# A nanobody interface with an XRE family regulator

The target is an XRE family transcriptional regulator from Actinomycetes, possibly a single domain of the protein.

Target sequence: MTNHPAVEQVASEVRAAMARKRKTANDLASVLKMSPHTAGSRLNAKVPFNVVEIDVIARWLDVDPATLLPSMQALAPSSPAGAA

Starting nanobody (VHH): QVQLVESGGGLVQPGGSLRLSCAASGFTLSDYLASWVRQAPGEGFEWVSSIFPSGRTADGDSAKGRFTTSRDDAKNTLYLQMSNLQPEDTGVYYCATIDGNGNVVQFQSWGQGTQVTVSS

Predicted starting complex, target first:
């Protein structure tokens, strides 16, 4: 059982943005400087995108990075780290 | 050793302004997604705003038009400039980060928080 709703949500938004700009998985692989296999794993939500990848993708596609991260509120956990 | 230390909180009247700081040590803040998150008494956490490594910002609904998030790379410090503060802004304000190579699924590091109280 796999439960990664944020991972799929991000991947879905990236795929949608790429489709509107007629970009392919090979284009993504090129801009992120990774293999097509590695890029495909992110697009299919097998591996989450990291922060830098989202930042680069947003610039590449000329979109607000917040639109690729629809659940920023969901990243807030139920409790913070302990005292410093 | 990685640390995040918030400061600048205090008591302010409605309509007032306050600038919060989050000093980071042990890592380069501009390599991270850096965020402000707050918690009102008896409530859950609310995302306020974030700044990406590129310097682009994303604001939650509570911050739009009133709060500005910025980062001073020379001082390795995240800032939150709050204006037109209201009683509902009362709470503990935390900075929280995700490494640039970290997955965008949860915040990895948190500061201890700084108290903001808006009261007449």
């Amino acid at each position: 059982m796999t439960n990664h709703p944020a991972v799929e949500q991000v991947a879905s938004e990236v795929r949608a943005a790429m489709a509107r700009k007629r970009k392919t998985a090979n284009d993504l692989a090129s801009v992120l400087k990774m293999s097509p296999h590695t890029a495909g794993s992110r697009l299919n939500a097998k591996v989450p995108f990291n922060v830098v990848e989202i930042d680069v993708i947003a610039r590449w596609l000329d979109v607000d990075p917040a639109t690729l991260l629809p659940s920023m509120q969901a990243l807030a956990p139920s409790s913070p780290a302990g005292a410093a | 050793q990685v640390q995040l230390v918030e400061s600048g909180g205090g008591l302010v009247q409605p309509g007032g302004s306050l600038r919060l700081s989050c000093a980071a040590s042990g890592f380069t803040l501009s390599d991270y997604l850096a965020s402000w998150v707050r918690q009102a008494p008896g409530e859950g956490f609310e995302w306020v705003s974030s700044i990406f490594p590129s310097g682009r910002t994303a604001d939650g609904d509570s911050a739009k038009g009133r709060f500005t998030t910025s980062r001073d790379d020379a001082k390795n410090t995240l800032y939150l400039q709050m204006s037109n503060l209201q009683p509902e802004d009362t709470g503990v304000y935390y900075c929280a980060t995700i490494d640039g190579n970290g997955n965008v699924v949860q915040f990895q590091s948190w500061g201890q928080g700084t108290q903001v109280t808006v009261s007449s």

The site centred on a target helix bearing Val51, Ile54 and Asp55, with Pro65 and Leu69 nearby. The nanobody's CDR2 and CDR3 loops met this surface, while its framework lay against the target from Met72 onward. Numbering is sequential along each chain and follows no antibody scheme.

All structures and effects on binding described here were computed, not measured. Each trial made one edit to the current lead, the best design up to that point.

## CDR3 beside the target's helices

Trial 1 put glycine in place of the binder's Asn101, which only grazed target Asn50. The edit was predicted to stabilize the complex greatly and was kept. Glycine was just as peripheral, but framework Glu46 now met target Met72, and framework Trp47 traded a hydrogen bond for packing against target Leu69 and Leu75. The local contacts do not explain the gain; a smaller residue may have let the loop settle more easily.

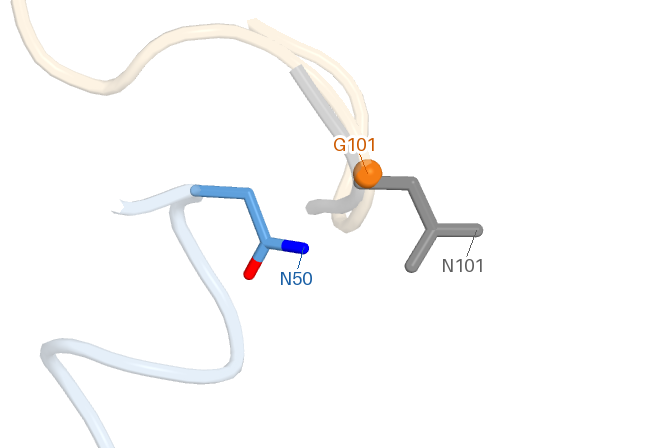
Glycine in place of Asn101 beside target Asn50, with the old side chain gray, the new residue orange and the target blue. The close-ups each come from a single predicted structure, whose polar contacts are dashed; only those that persist from model to model count as bonds in the text.

Trial 2 placed tyrosine in place of the binder's Val105, which touched target His4, Ala6 and Pro70. It ranked worse and was dropped. The ring reached target Val7, Val10, Ile54 and others and hydrogen-bonded to the backbone of target Phe49, but the binder shifted. Making room for it probably cost more than the added contacts returned.

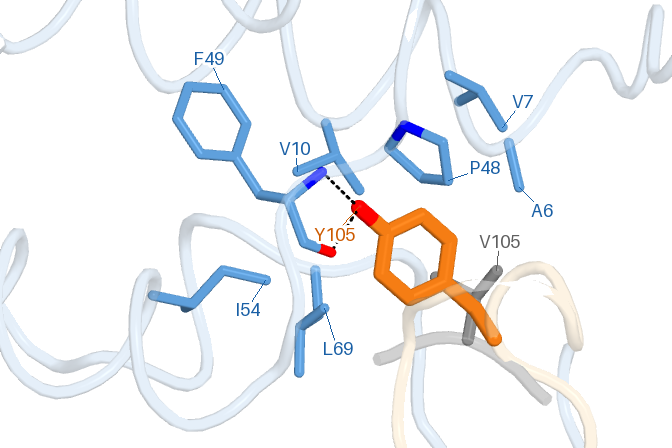
Tyrosine in place of Val105, with target Ala6, Val7, Val10, Phe49 and Ile54.

## CDR2 around target Asp55 and Pro65

In trial 3, tryptophan stood in place of the binder's Phe52, which lay against target Val51, Ile54, Asp55 and Pro65. A large destabilization was predicted, so phenylalanine stayed. Tryptophan kept those partners, added target Leu69 and hydrogen-bonded to the backbone of target Val51, yet the framework packing gained in trial 1 disappeared. The larger ring may have disturbed how the rest of the binder sat.

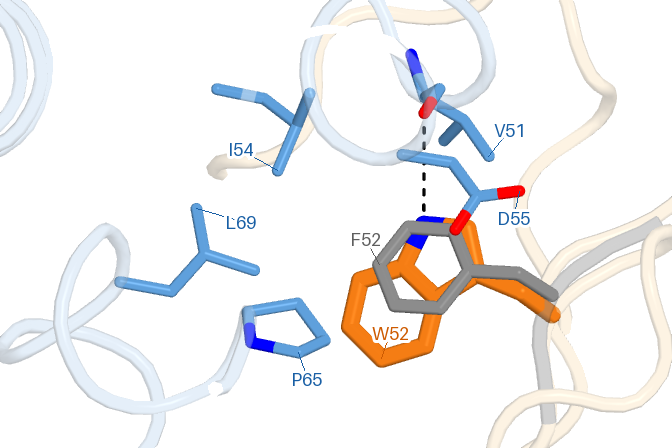
Tryptophan in place of Phe52, among target Val51, Ile54, Asp55, Pro65 and Leu69.

Trial 4 tested asparagine in place of the binder's Ser54, which held target Asp55 through both backbone and side-chain hydrogen bonds. This ranked far worse and was discarded. Asparagine still bonded to the aspartate, but the backbone bond was gone, suggesting that serine's short reach let both groups engage the carboxylate.

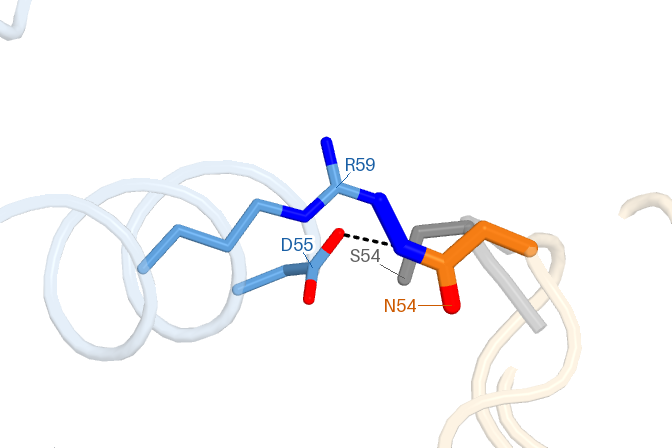
Asparagine in place of Ser54, with target Asp55 and Arg59.

Trial 5 used threonine in place of the binder's Pro53, which rested on target Val51. The edit was expected to hurt badly and was not kept. Threonine hydrogen-bonded to target Asp55 but left the valine, and some framework packing was lost. Proline probably supplied both a nonpolar contact and a useful restraint on the loop.

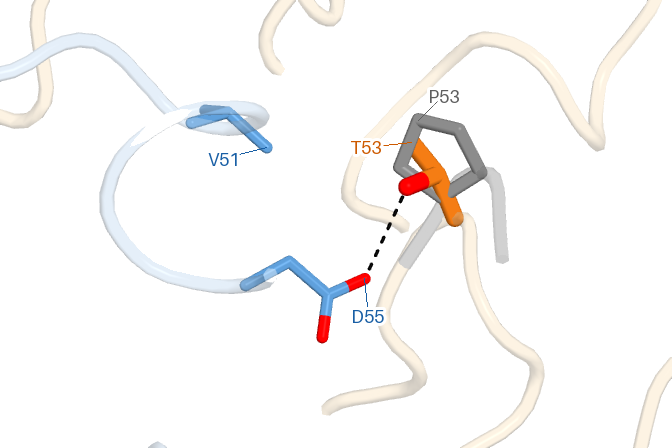
Threonine in place of Pro53, with target Val51 and Asp55.

Trial 6 put proline in place of the binder's Phe52, the ring spanning target Val51, Ile54, Asp55 and Pro65. It ranked far worse than the current lead and was dropped. No reliable bound arrangement emerged, so there were no contacts to interpret. Losing the ring and constraining the backbone could both have contributed.

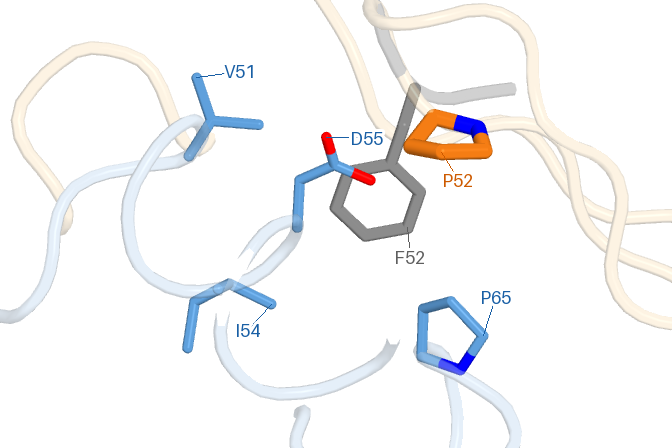
Proline in place of Phe52, with target Val51, Ile54, Asp55 and Pro65.

Trial 7 introduced tryptophan in place of the binder's Ala58, which sat against target Pro65 and Ala66. Predicted to destabilize the complex strongly, it was rejected. Tryptophan kept only the proline contact, and binder Ser54 lost its backbone bond to target Asp55. The bulk likely nudged CDR2 out of position.

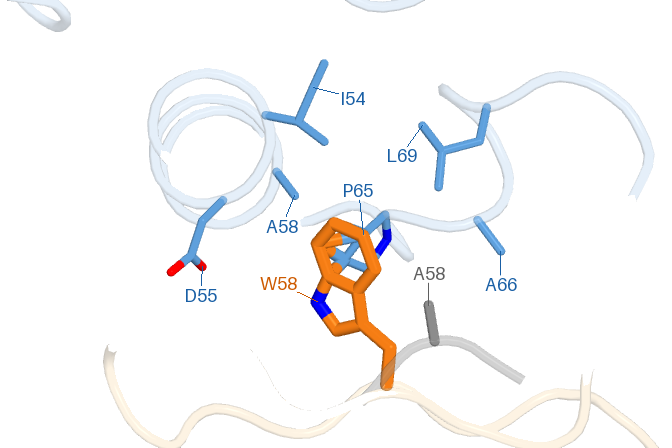
Tryptophan in place of binder Ala58, with target Ile54, Asp55, Pro65, Ala66 and Leu69.

## The nonpolar stretch of CDR3

Trial 8 tried asparagine in place of the binder's Phe107, which only brushed target Leu75. The design ranked far worse, and phenylalanine was retained. Asparagine found no lasting partner, some framework packing went, and binder Gly100 lost its backbone bond to target Val51. Despite its slight direct contact, the hydrophobic side chain may have supported the shape of CDR3.

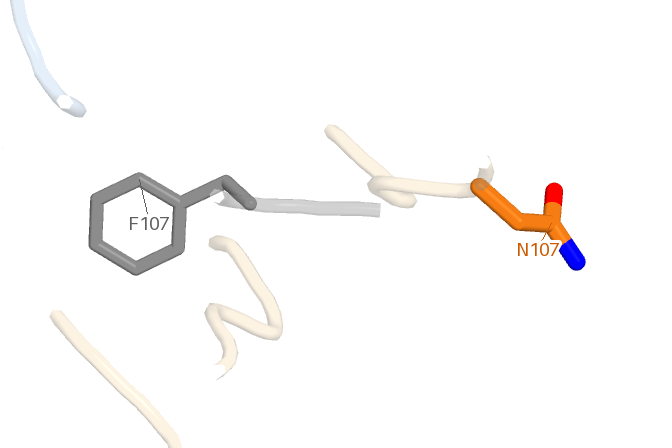
Asparagine in place of Phe107, with the old binder overlaid on the new pose and no target residue near enough to draw.

Trial 9 put proline in place of the binder's Val104, which contacted target Val10, Val51 and Ile54 and paired backbone to backbone with target Phe49. This was expected to hurt and was set aside. Proline touched target Asn50 and Ile54 without making the backbone bond. Its lack of an amide hydrogen and its different shape were plausible causes.

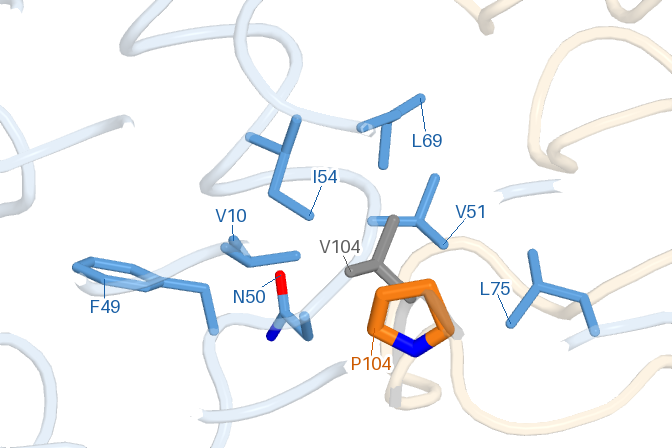
Proline in place of Val104, with target Val10, Phe49, Asn50, Val51 and Ile54.

Trial 10 had leucine in place of the binder's Val105, still beside target His4, Ala6 and Pro70. It ranked worse, leaving the current lead unchanged. Leucine met target Ala6 and Val7, while binder Val104 parted from target Val10 and framework contacts with target Met72 and Leu75 were lost. In this setting, the longer side chain may have displaced its neighbours.

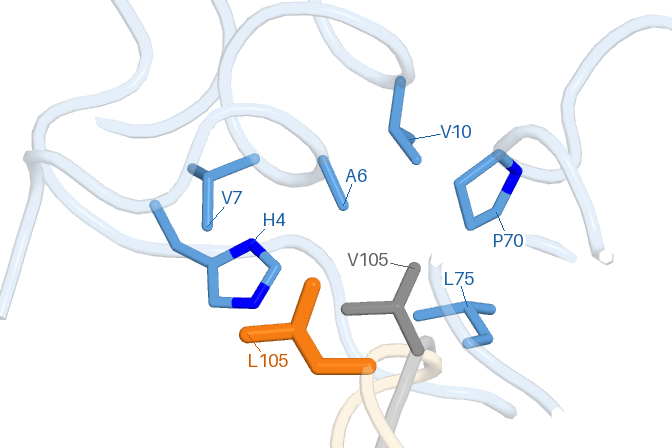
Leucine in place of Val105, with target His4, Ala6, Val7, Val10 and Pro70.

## The CDR2 and CDR3 edges of the site

Trial 11 put leucine in place of the binder's Arg56, which lay along target Ala58, Arg59 and Pro65. The edit was predicted to stabilize the complex and joined Gly101 in the current lead. Leucine touched only target Pro65, while binder Ser54 gained contact with target Arg59. Removing a positive charge near that arginine while keeping nonpolar packing was the likely benefit.

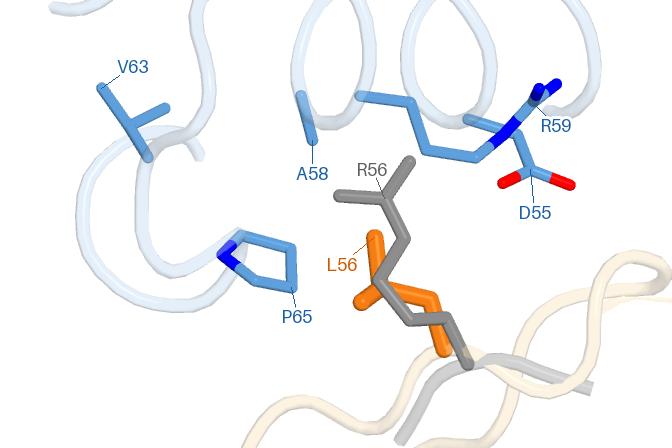
Leucine in place of Arg56, with target Asp55, Ala58, Arg59 and Pro65.

Trial 12 tested methionine in place of the binder's Phe107, which by then contacted target Met72 and Leu75 and made a backbone hydrogen bond to target Ser78. The ranking hardly moved, and phenylalanine stayed. Methionine kept only target Met72, with contacts both gained and lost elsewhere. Set against the asparagine result, this suggested that hydrophobic bulk mattered more than an aromatic ring.

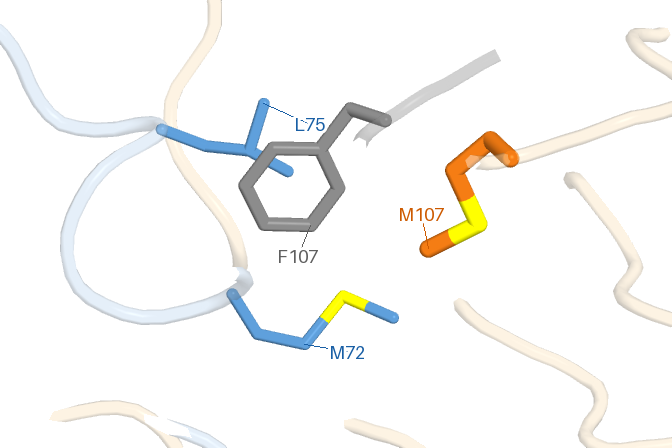
Methionine in place of Phe107, with target Met72 and Leu75.

In trial 13, aspartate went in place of the binder's Leu56, whose partner was target Pro65. It was expected to hurt severely and was dropped. Aspartate formed a salt bridge with target Arg59, but it left the proline and sat near the negative charge of target Asp55. With both charges nearby on the target, an uncharged side chain appeared to fit best.

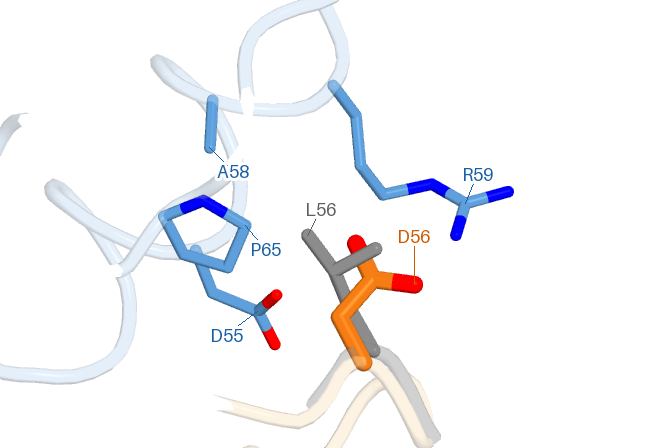
Aspartate in place of Leu56, with target Asp55, Ala58, Arg59 and Pro65.

Trial 14 used glycine in place of the binder's Ala58, which rested on target Pro65 and Ala66. This ranked worse, so alanine remained. Glycine merely skimmed those residues and target Asp64. Since tryptophan had also fared poorly, a methyl group seemed to match the available space.

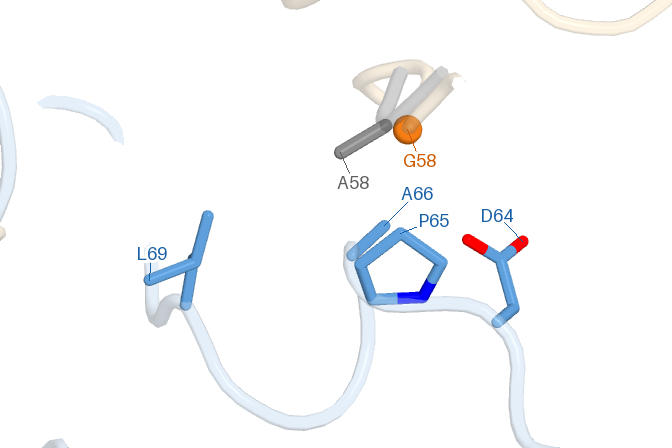
Glycine in place of binder Ala58, with target Asp64, Pro65, Ala66 and Leu69.

Trial 15 again put leucine in place of the binder's Val105, which now touched target Ala6, Val10 and Leu75. The edit was expected to help and was carried forward. Leucine met target Val7, framework Val37 and Trp47 reached target Leu75 and Gln73 respectively, and binder Ser54 hydrogen-bonded to target Arg59. Binder Val104, however, lost target Val10 and its backbone bond to target Phe49, so that bond was not essential. The design differed from that of trial 10 only by Leu56, which may have seated the binder differently, though the contacts do not clearly explain the reversal.

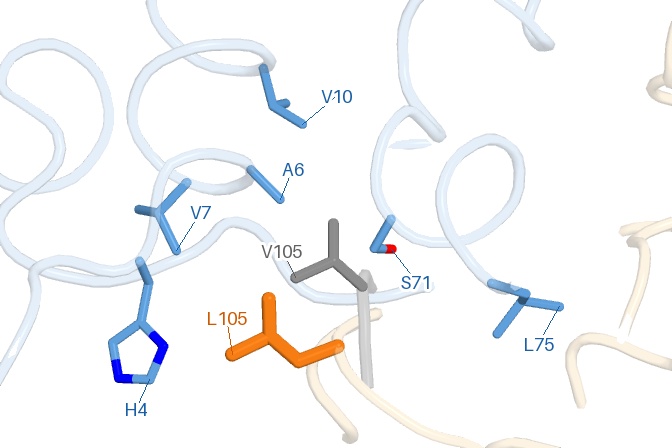
Leucine in place of Val105, with target Ala6, Val7, Val10 and Leu75.

## Positions facing target Asn50 and Ala66

Trial 16 introduced alanine in place of the binder's Gly101, which lightly touched target Asn50. It ranked about level with the current lead and was not adopted. The contact stayed marginal, suggesting that glycine's special flexibility was unnecessary.

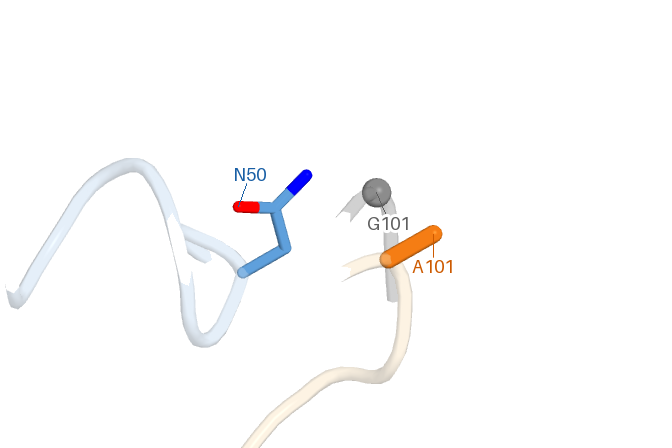
Alanine in place of Gly101, beside target Asn50.

Trial 17 put serine in place of the same Gly101, next to target Asn50. Predicted stability was essentially unchanged, and glycine stayed. The hydroxyl found no new partner. The gain in trial 1 therefore probably came from removing asparagine more than from adding glycine.

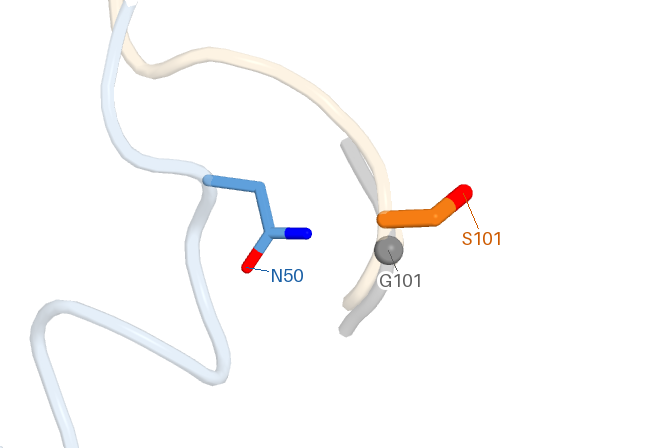
Serine in place of Gly101, beside target Asn50.

Trial 18 tried leucine in place of the binder's Asp59, a CDR2 residue in faint contact with target Ala66. It was expected neither to help nor to hurt, and aspartate was retained. Leucine was equally peripheral, probably too far out for its chemistry to matter.

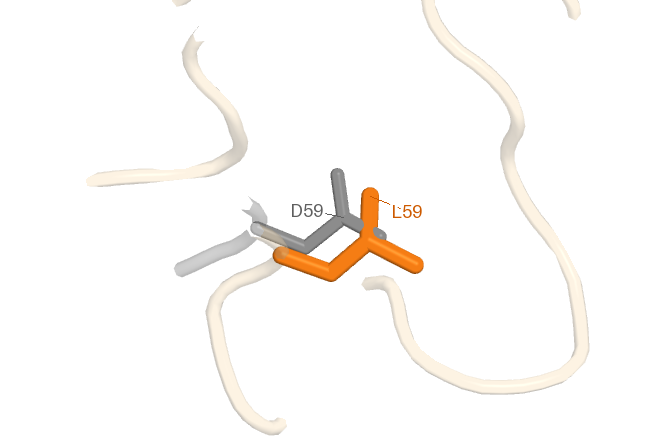
Leucine in place of Asp59, with no target residue near enough to draw.

## The interface as a whole

The best design came from trial 15, with glycine in place of Asn101, leucine in place of Arg56 and leucine in place of Val105. It ranked far better than the start, and its interface was predicted with confidence.

Final sequence: QVQLVESGGGLVQPGGSLRLSCAASGFTLSDYLASWVRQAPGEGFEWVSSIFPSGLTADGDSAKGRFTTSRDDAKNTLYLQMSNLQPEDTGVYYCATIDGGGNVLQFQSWGQGTQVTVSS

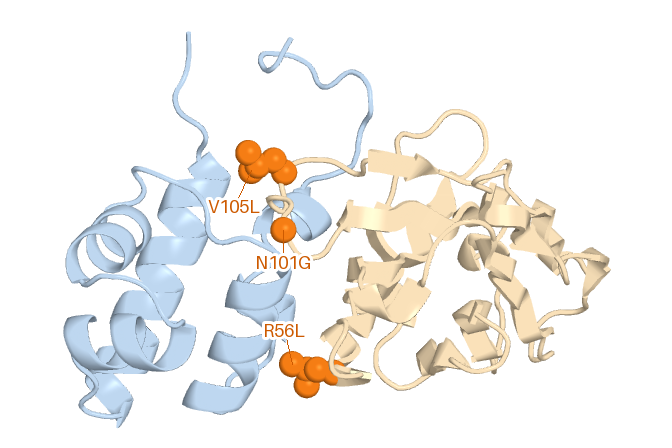
The final complex, with the target pale blue, the binder pale orange and the side chains that differ from the start as orange spheres.

The predictions favored a binder that covered target Val51, Ile54, Pro65 and Leu69 with closely fitted nonpolar side chains, namely Phe52, Pro53 and Val104. Polar anchoring came from the binder's short Ser54, bonded to target Asp55 and Arg59, and from the backbones of binder Gly100 and Gly102 at target Val51. Neither glycine was edited, nor was framework Trp47, which covered target Leu69 and Met72.

Around that core, the predictions preferred uncharged leucine at binder position 56, alanine at 58, a small residue at 101 and a large hydrophobic one at 107. Leucine at 105 was favored only alongside Leu56. They disfavored oversized rings at 52, 58 and 105, new prolines at 52 and 104, glycine at 58, asparagine at 54 and 107, and charge at 56, especially negative charge. An added hydrogen bond or salt bridge repeatedly failed to make up for lost packing.